The starting design is a 126-residue nanobody set against the C-terminal helicase domain of TGBp1, the movement and silencing protein of Indian citrus ringspot virus.

Target sequence: PTTHRFGHSTAEFLTSLGIETYAHKPDRLTIANIFKTEPHGQVIACDLDTQQLAARHSLDYLRPCQSIGKTFKDTTILISHELNRDTLTKEIYIALTRHTNSVTILTPDAPSTSS

Starting nanobody: QVQLVETGGGLVQPGGSLRLSCTASGFTYSNKDLNWVRQAPGKGLEWLSGIEVGNGTTYYADSVKGRFTISRDNAKNTLYLQMNSLQPDDTAVYFCAKYGGLLPEPSRNVDEFAYWGQGTQVTVSS

Numbering runs sequentially along each chain, not by an antibody scheme. In the nanobody's CDR3 loop, Leu102 nestles among target Ile34, Pro39, Leu53, His57, Leu59 and Leu78, while its neighbours Leu103 and Pro104 rest on target Phe35. Binder Lys98 forms a salt bridge with target Glu38, and Tyr29 of CDR1 lies against target Pro39, His40, Val43 and Leu59.

Nothing here is measured in a lab: the structures are predicted, and each effect is judged by computation. Every round mutates the best design so far, called the baseline, and is compared with it.

## Round 1: Leu103

The first mutation is leucine 103 to arginine. The leucine leans on target Phe35, and its backbone hydrogen-bonds to target His57.

The predicted effect is positive, and Arg103 enters the baseline. Both contacts persist. Binder Ser30, Lys32 and Asp33 now engage target Arg56 or His57, while binder Tyr29 loses some contacts and Lys98 its salt bridge. The gain may reflect this rearrangement, since the contacts at 103 do not explain it.

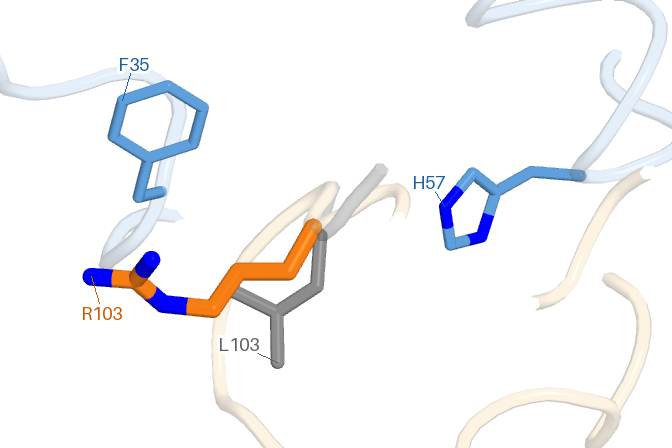
Leucine 103 to arginine, with the old side chain in gray, the new one in orange, and target Phe35 and His57 in blue. The close-ups each come from a single predicted structure, whose polar contacts are dashed; the discussion ignores those that don't recur across predictions.

## Round 2: Leu102

Leucine 102 to proline alters the residue that sits in the target's largely hydrophobic patch and shares a backbone hydrogen bond with target Ile34.

The variant ranks lower. Proline touches only target Pro39, Leu53 and His57, and the recent CDR1 contacts disappear. With a short ring and no backbone NH, it probably can neither fill the patch nor preserve the bond.

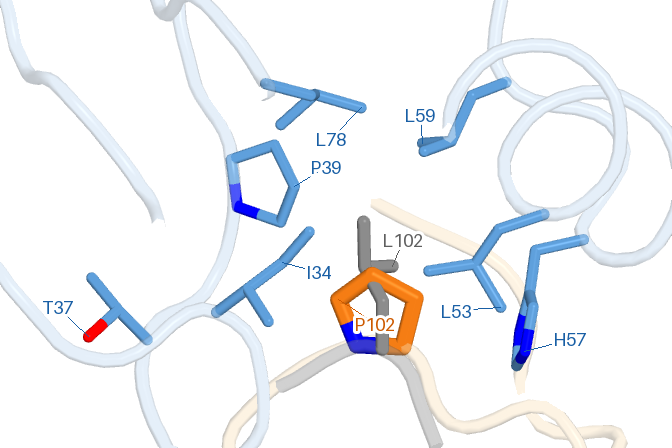
Leucine 102 to proline, among target Ile34, Pro39, Leu53, His57, Leu59 and Leu78.

## Round 3: Lys32

In CDR1, lysine 32 to tyrosine replaces a side chain that hydrogen-bonds to the backbone of target Arg56.

This design ranks far higher and becomes the baseline. The nanobody shifts, placing Tyr32 against target Glu38. Binder Asp33 gains a salt bridge with target Arg56, binder Lys98 recovers its bridge to target Glu38, and the backbone of binder Asn31 bonds to target His57. Better charge pairing in the new orientation is the likely benefit.

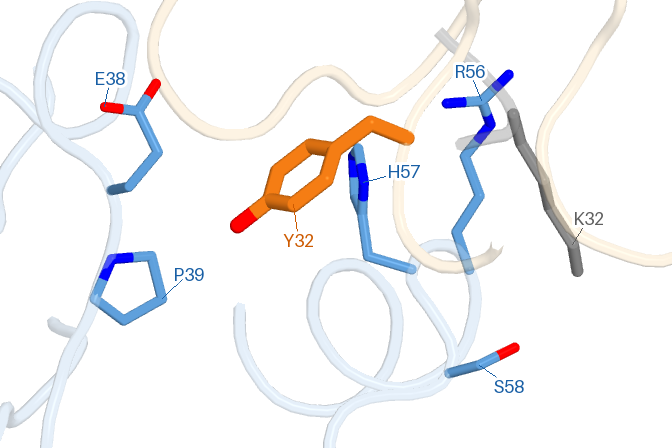
Lysine 32 to tyrosine, with target Glu38, Pro39, Arg56, His57 and Ser58.

## Round 4: Glu52 and Leu102

Glutamate 52 to glutamine comes with leucine 102 to serine. The glutamate, in CDR2, forms a salt bridge with target Arg56, and the leucine occupies the hydrophobic patch.

The predicted effect is strongly negative, and the nanobody cannot be placed reliably. Neutralizing a charge and putting a small polar group on a nonpolar surface could both hurt, but their shares cannot be separated.

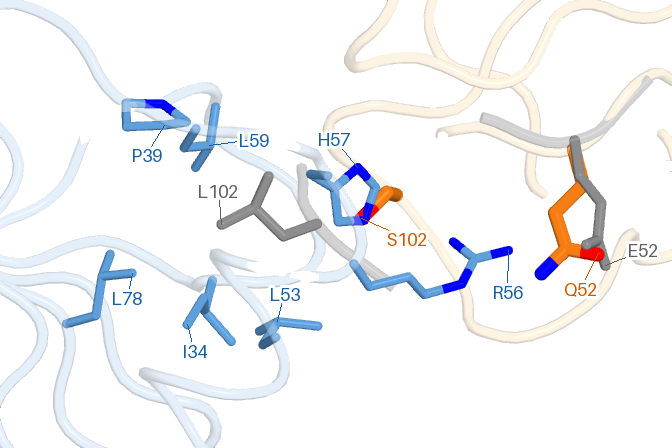
Glutamate 52 to glutamine and leucine 102 to serine, overlaid on the earlier pose, with target Leu53, Arg56, His57 and Leu78.

## Round 5: Leu102 and Glu105

Here leucine 102 to arginine is paired with glutamate 105 to tyrosine. The leucine fills the patch, whereas the glutamate only grazes target Arg56.

The pair ranks far lower, with no trustworthy model of the complex. Burying a charge among the target's leucines is a plausible cause, though the tyrosine may contribute.

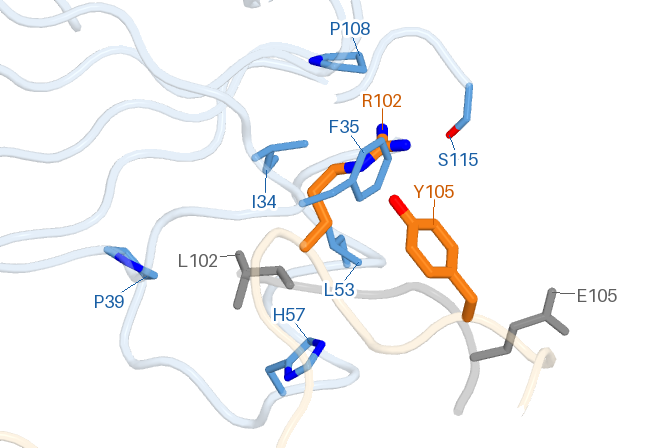
Leucine 102 to arginine and glutamate 105 to tyrosine, overlaid on the earlier pose, with target Ile34, Phe35, Leu53 and His57.

## Round 6: Arg103

Next is arginine 103 to proline. The arginine lies against target Phe35 and hydrogen-bonds to that residue's backbone, while its own backbone bonds to target Arg56 and His57.

A large negative effect is predicted. Proline bonds to and touches target His57 but gives up target Phe35 and Arg56. Losing these links, perhaps along with a distortion of the loop, probably accounts for the drop.

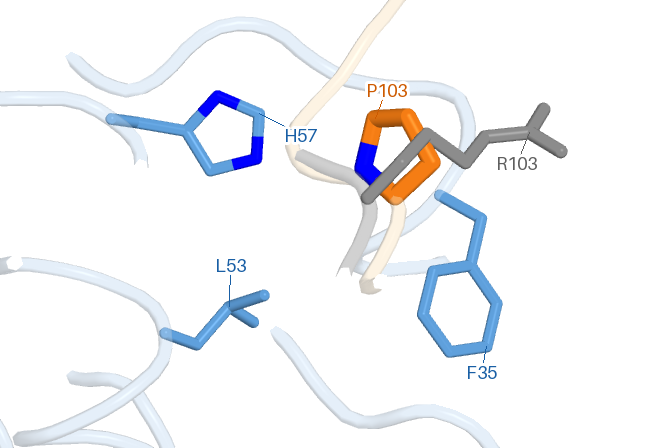
Arginine 103 to proline, beside target Phe35, Leu53 and His57.

## Round 7: Val53 and Tyr99

Valine 53 to threonine accompanies tyrosine 99 to threonine. The valine contacts target Arg56 and His57, and the tyrosine brushes those two and target Glu38.

The variant ranks higher, so both mutations are carried forward. Binder Thr53 retains contact with target Arg56, binder Thr99 stays marginal, and binder Tyr32 now meets target His57. The loops may settle more comfortably, but neither mutation can be credited alone.

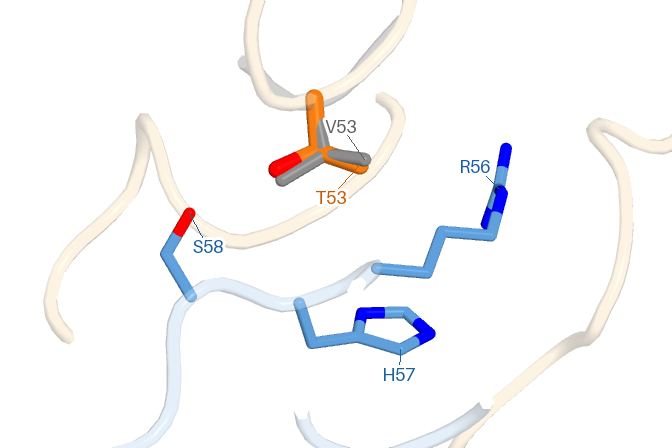
Valine 53 to threonine, near target Arg56, His57 and Ser58.

## Round 8: Gly100

Glycine 100 to phenylalanine adds a ring where the binder only skims target Phe35, Lys36 and Glu38.

The predicted effect is strongly negative, although the ring meets target Lys36 and Glu38. The contacts offer no explanation; possibly this stretch of CDR3 has trouble accommodating bulk.

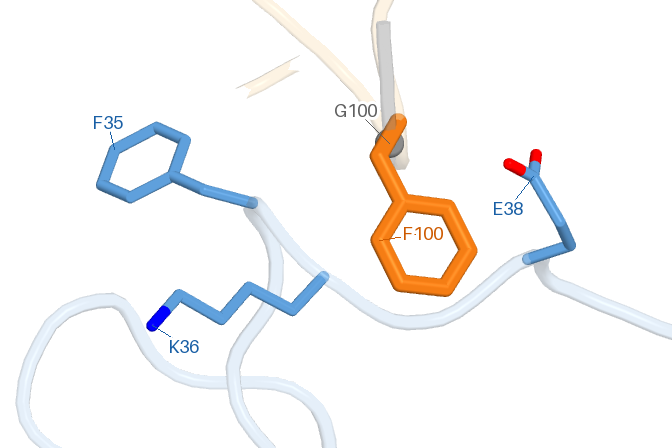
Glycine 100 to phenylalanine, with target Phe35, Lys36 and Glu38.

## Round 9: Arg103

Arginine 103 to aspartate reverses the charge of the side chain that lies along target Phe35 and bonds to its backbone.

This variant ranks lower. Aspartate keeps the backbone bonds to target Arg56 and His57 but loses both interactions with target Phe35, and new backbone bonds at binder Gly100 and Gly101 do not make up for it. It is probably too short and polar to cover the aromatic ring.

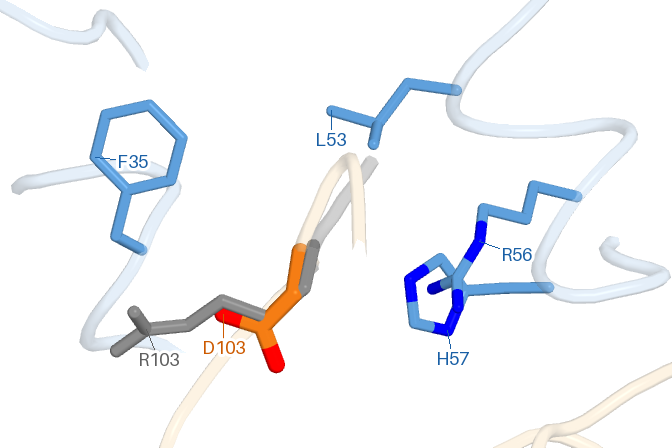
Arginine 103 to aspartate, with target Phe35, Leu53, Arg56 and His57.

## Round 10: Gly100 and Gly101

Two neighbours change: glycine 100 to asparagine and glycine 101 to glutamate. The first scarcely meets the target, and the second bonds through its backbone to target Glu38.

The result ranks far lower, and its placement is uncertain. Crowding, lost backbone flexibility or repulsion between the new glutamate and target Glu38 could each be responsible.

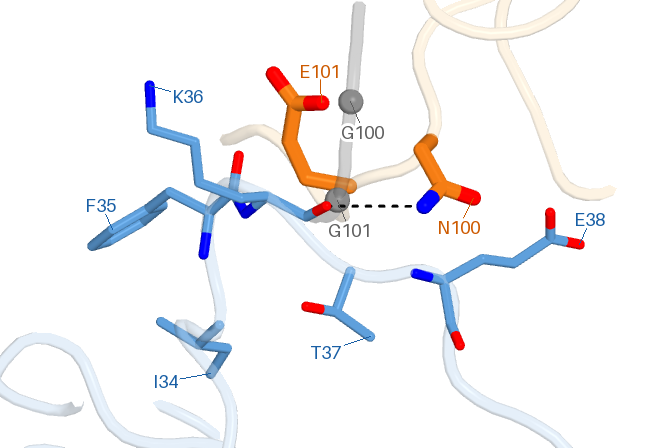
Glycine 100 to asparagine and glycine 101 to glutamate, along target Ile34 through Glu38.

## Round 11: Glu52

Glutamate 52 to aspartate shortens a side chain that forms a salt bridge with target Arg56.

The predicted effect is neutral, and the baseline keeps glutamate. Aspartate hardly reaches the arginine, which suggests that this bridge is dispensable, perhaps because binder Asp33 still supplies a countercharge.

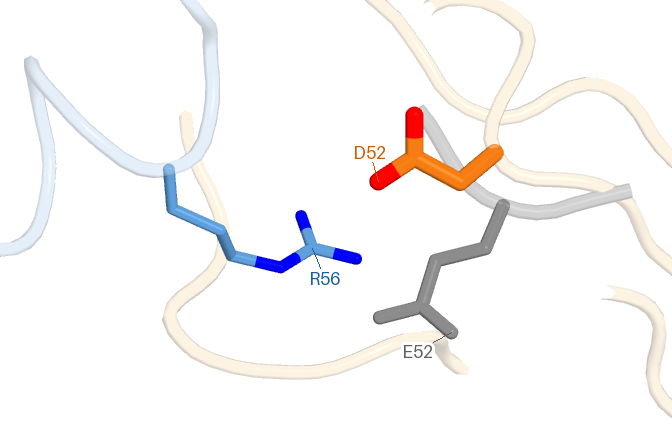
Glutamate 52 to aspartate, with target Arg56.

## Round 12: Gly100

Glycine 100 to tyrosine returns to the position lightly touching target Phe35, Lys36 and Glu38.

The design ranks far lower, despite contact between the tyrosine and target Lys36. The resemblance to phenylalanine supports the inference that a large aromatic group fits poorly here.

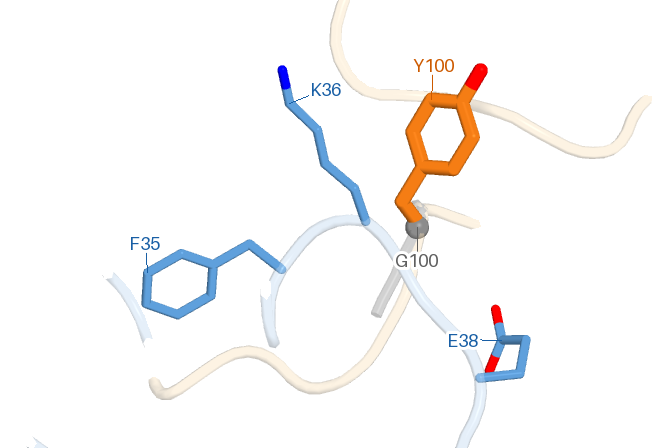
Glycine 100 to tyrosine, beside target Phe35, Lys36 and Glu38.

## Round 13: Gly100

Glycine 100 to proline exchanges the most flexible residue for the most constrained, at the same glancing contact with the target loop.

The ranking is essentially unchanged, and glycine stays. Proline rests on target Lys36, while binder Asn31 trades its packing against target His57 for target Leu59. Size therefore seems a likelier problem for the aromatic residues than lost flexibility.

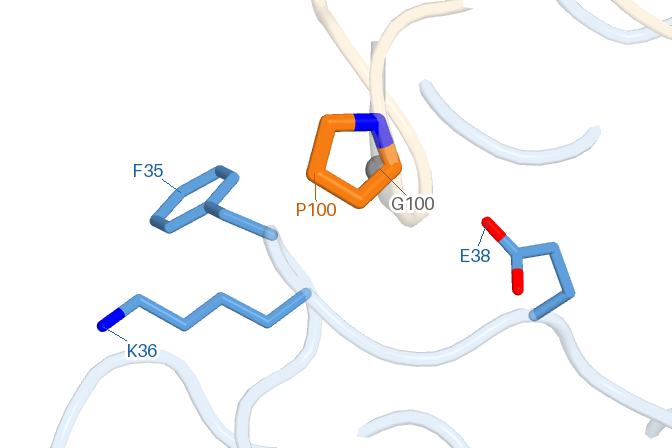
Glycine 100 to proline, near target Phe35, Lys36 and Glu38.

## Round 14: Asp33 and Tyr115

Aspartate 33 to glutamate is combined with tyrosine 115 to isoleucine. The aspartate pairs with target Arg56, and the CDR3 tyrosine both touches and hydrogen-bonds to target Glu38.

Together they have a strongly negative predicted effect. Glutamate preserves the salt bridge, but isoleucine offers no hydrogen bond, and binder Tyr32 leaves target His57. The missing hydroxyl may matter, or the longer acid may displace CDR1.

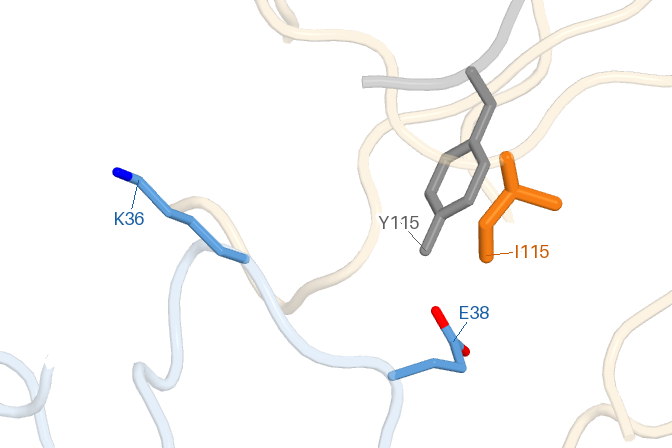
Tyrosine 115 to isoleucine, with target Lys36 and Glu38.

## Round 15: Gly101 and Arg103

This round joins glycine 101 to serine with arginine 103 to lysine. The glycine's backbone bonds to target Glu38, and the arginine covers target Phe35.

The variant ranks far lower. Serine presses against target Phe35, Lys36 and Thr37. Lysine still bonds to the backbone of target Phe35 but no longer packs there, and binder Leu102 loses its bond to target Ile34 and its contact with target Leu78. A side chain at 101 may lever the leucine out of place, though lysine could share the blame.

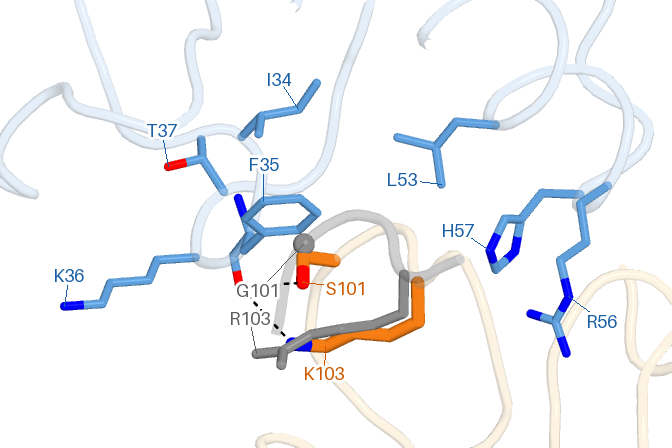
Glycine 101 to serine and arginine 103 to lysine, with target Ile34 through Thr37, Arg56 and His57.

## Round 16: Gly101 and Tyr115

Glycine 101 to alanine and tyrosine 115 to arginine alter two hydrogen-bond partners of target Glu38.

The predicted effect is large and negative, even though the arginine forms a salt bridge with that glutamate. Alanine meets the same target residues as serine did, and binder Leu102 again loses its bond to target Ile34. The recurrence points toward crowding at 101, although no variant isolates it.

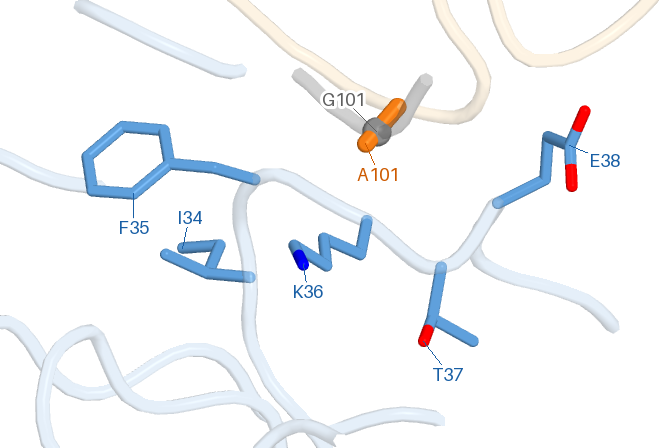
Glycine 101 to alanine, along target Ile34 through Glu38.

## Round 17: Leu102

Leucine 102 to isoleucine moves a branch in the side chain touching target Pro39, Leu53, His57, Leu59 and Leu78.

The two rank about equally, so leucine remains. Isoleucine preserves those contacts and the backbone bond to target Ile34, which it also packs against. The patch appears to accept either shape at this size and hydrophobicity.

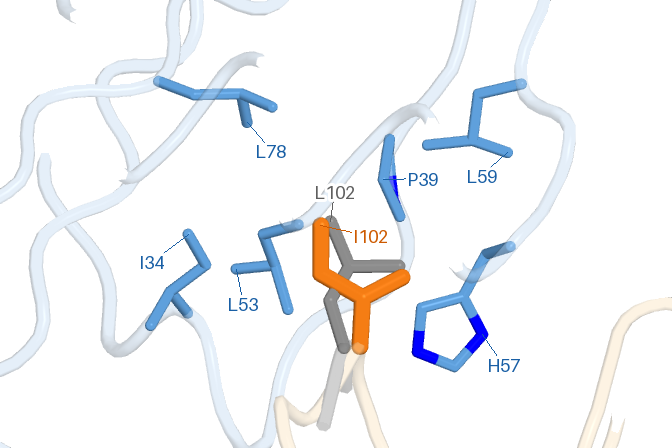
Leucine 102 to isoleucine, among target Ile34, Pro39, Leu53, His57, Leu59 and Leu78.

## What the target favors

The best design is the baseline from round 7, which ranks far higher than the start and has a confidently predicted interface. It carries lysine 32 to tyrosine, valine 53 to threonine, tyrosine 99 to threonine and leucine 103 to arginine.

Final nanobody: QVQLVETGGGLVQPGGSLRLSCTASGFTYSNYDLNWVRQAPGKGLEWLSGIETGNGTTYYADSVKGRFTISRDNAKNTLYLQMNSLQPDDTAVYFCAKTGGLRPEPSRNVDEFAYWGQGTQVTVSS

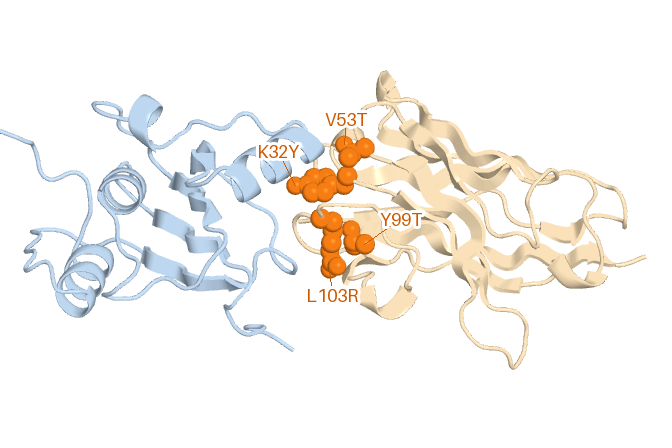
The final complex, with the target pale blue, the binder pale orange and side chains that differ from the start as orange spheres.

The predictions favor a CDR3 that fills the target's hydrophobic patch with leucine or isoleucine at 102 and covers target Phe35 with arginine at 103, both secured by backbone hydrogen bonds. Just before them, the loop does best with compact residues: glycine or proline at 100, and probably glycine at 101.

Around this core, they favor binder Tyr32 and the pose that comes with it, in which binder Asp33 pairs with target Arg56 and binder Lys98 and Tyr115 engage target Glu38. The threonines at binder positions 53 and 99 help as a pair, and either acid serves at 52.

The choices to avoid are aromatic residues at 100, proline at 102 or 103, and aspartate at 103. Paired mutations also argue, less directly, against polar or charged residues at 102, added side chains at 101 and replacing Tyr115. Extra contacts alone do not raise predicted binding, as the aromatic residues at 100 show.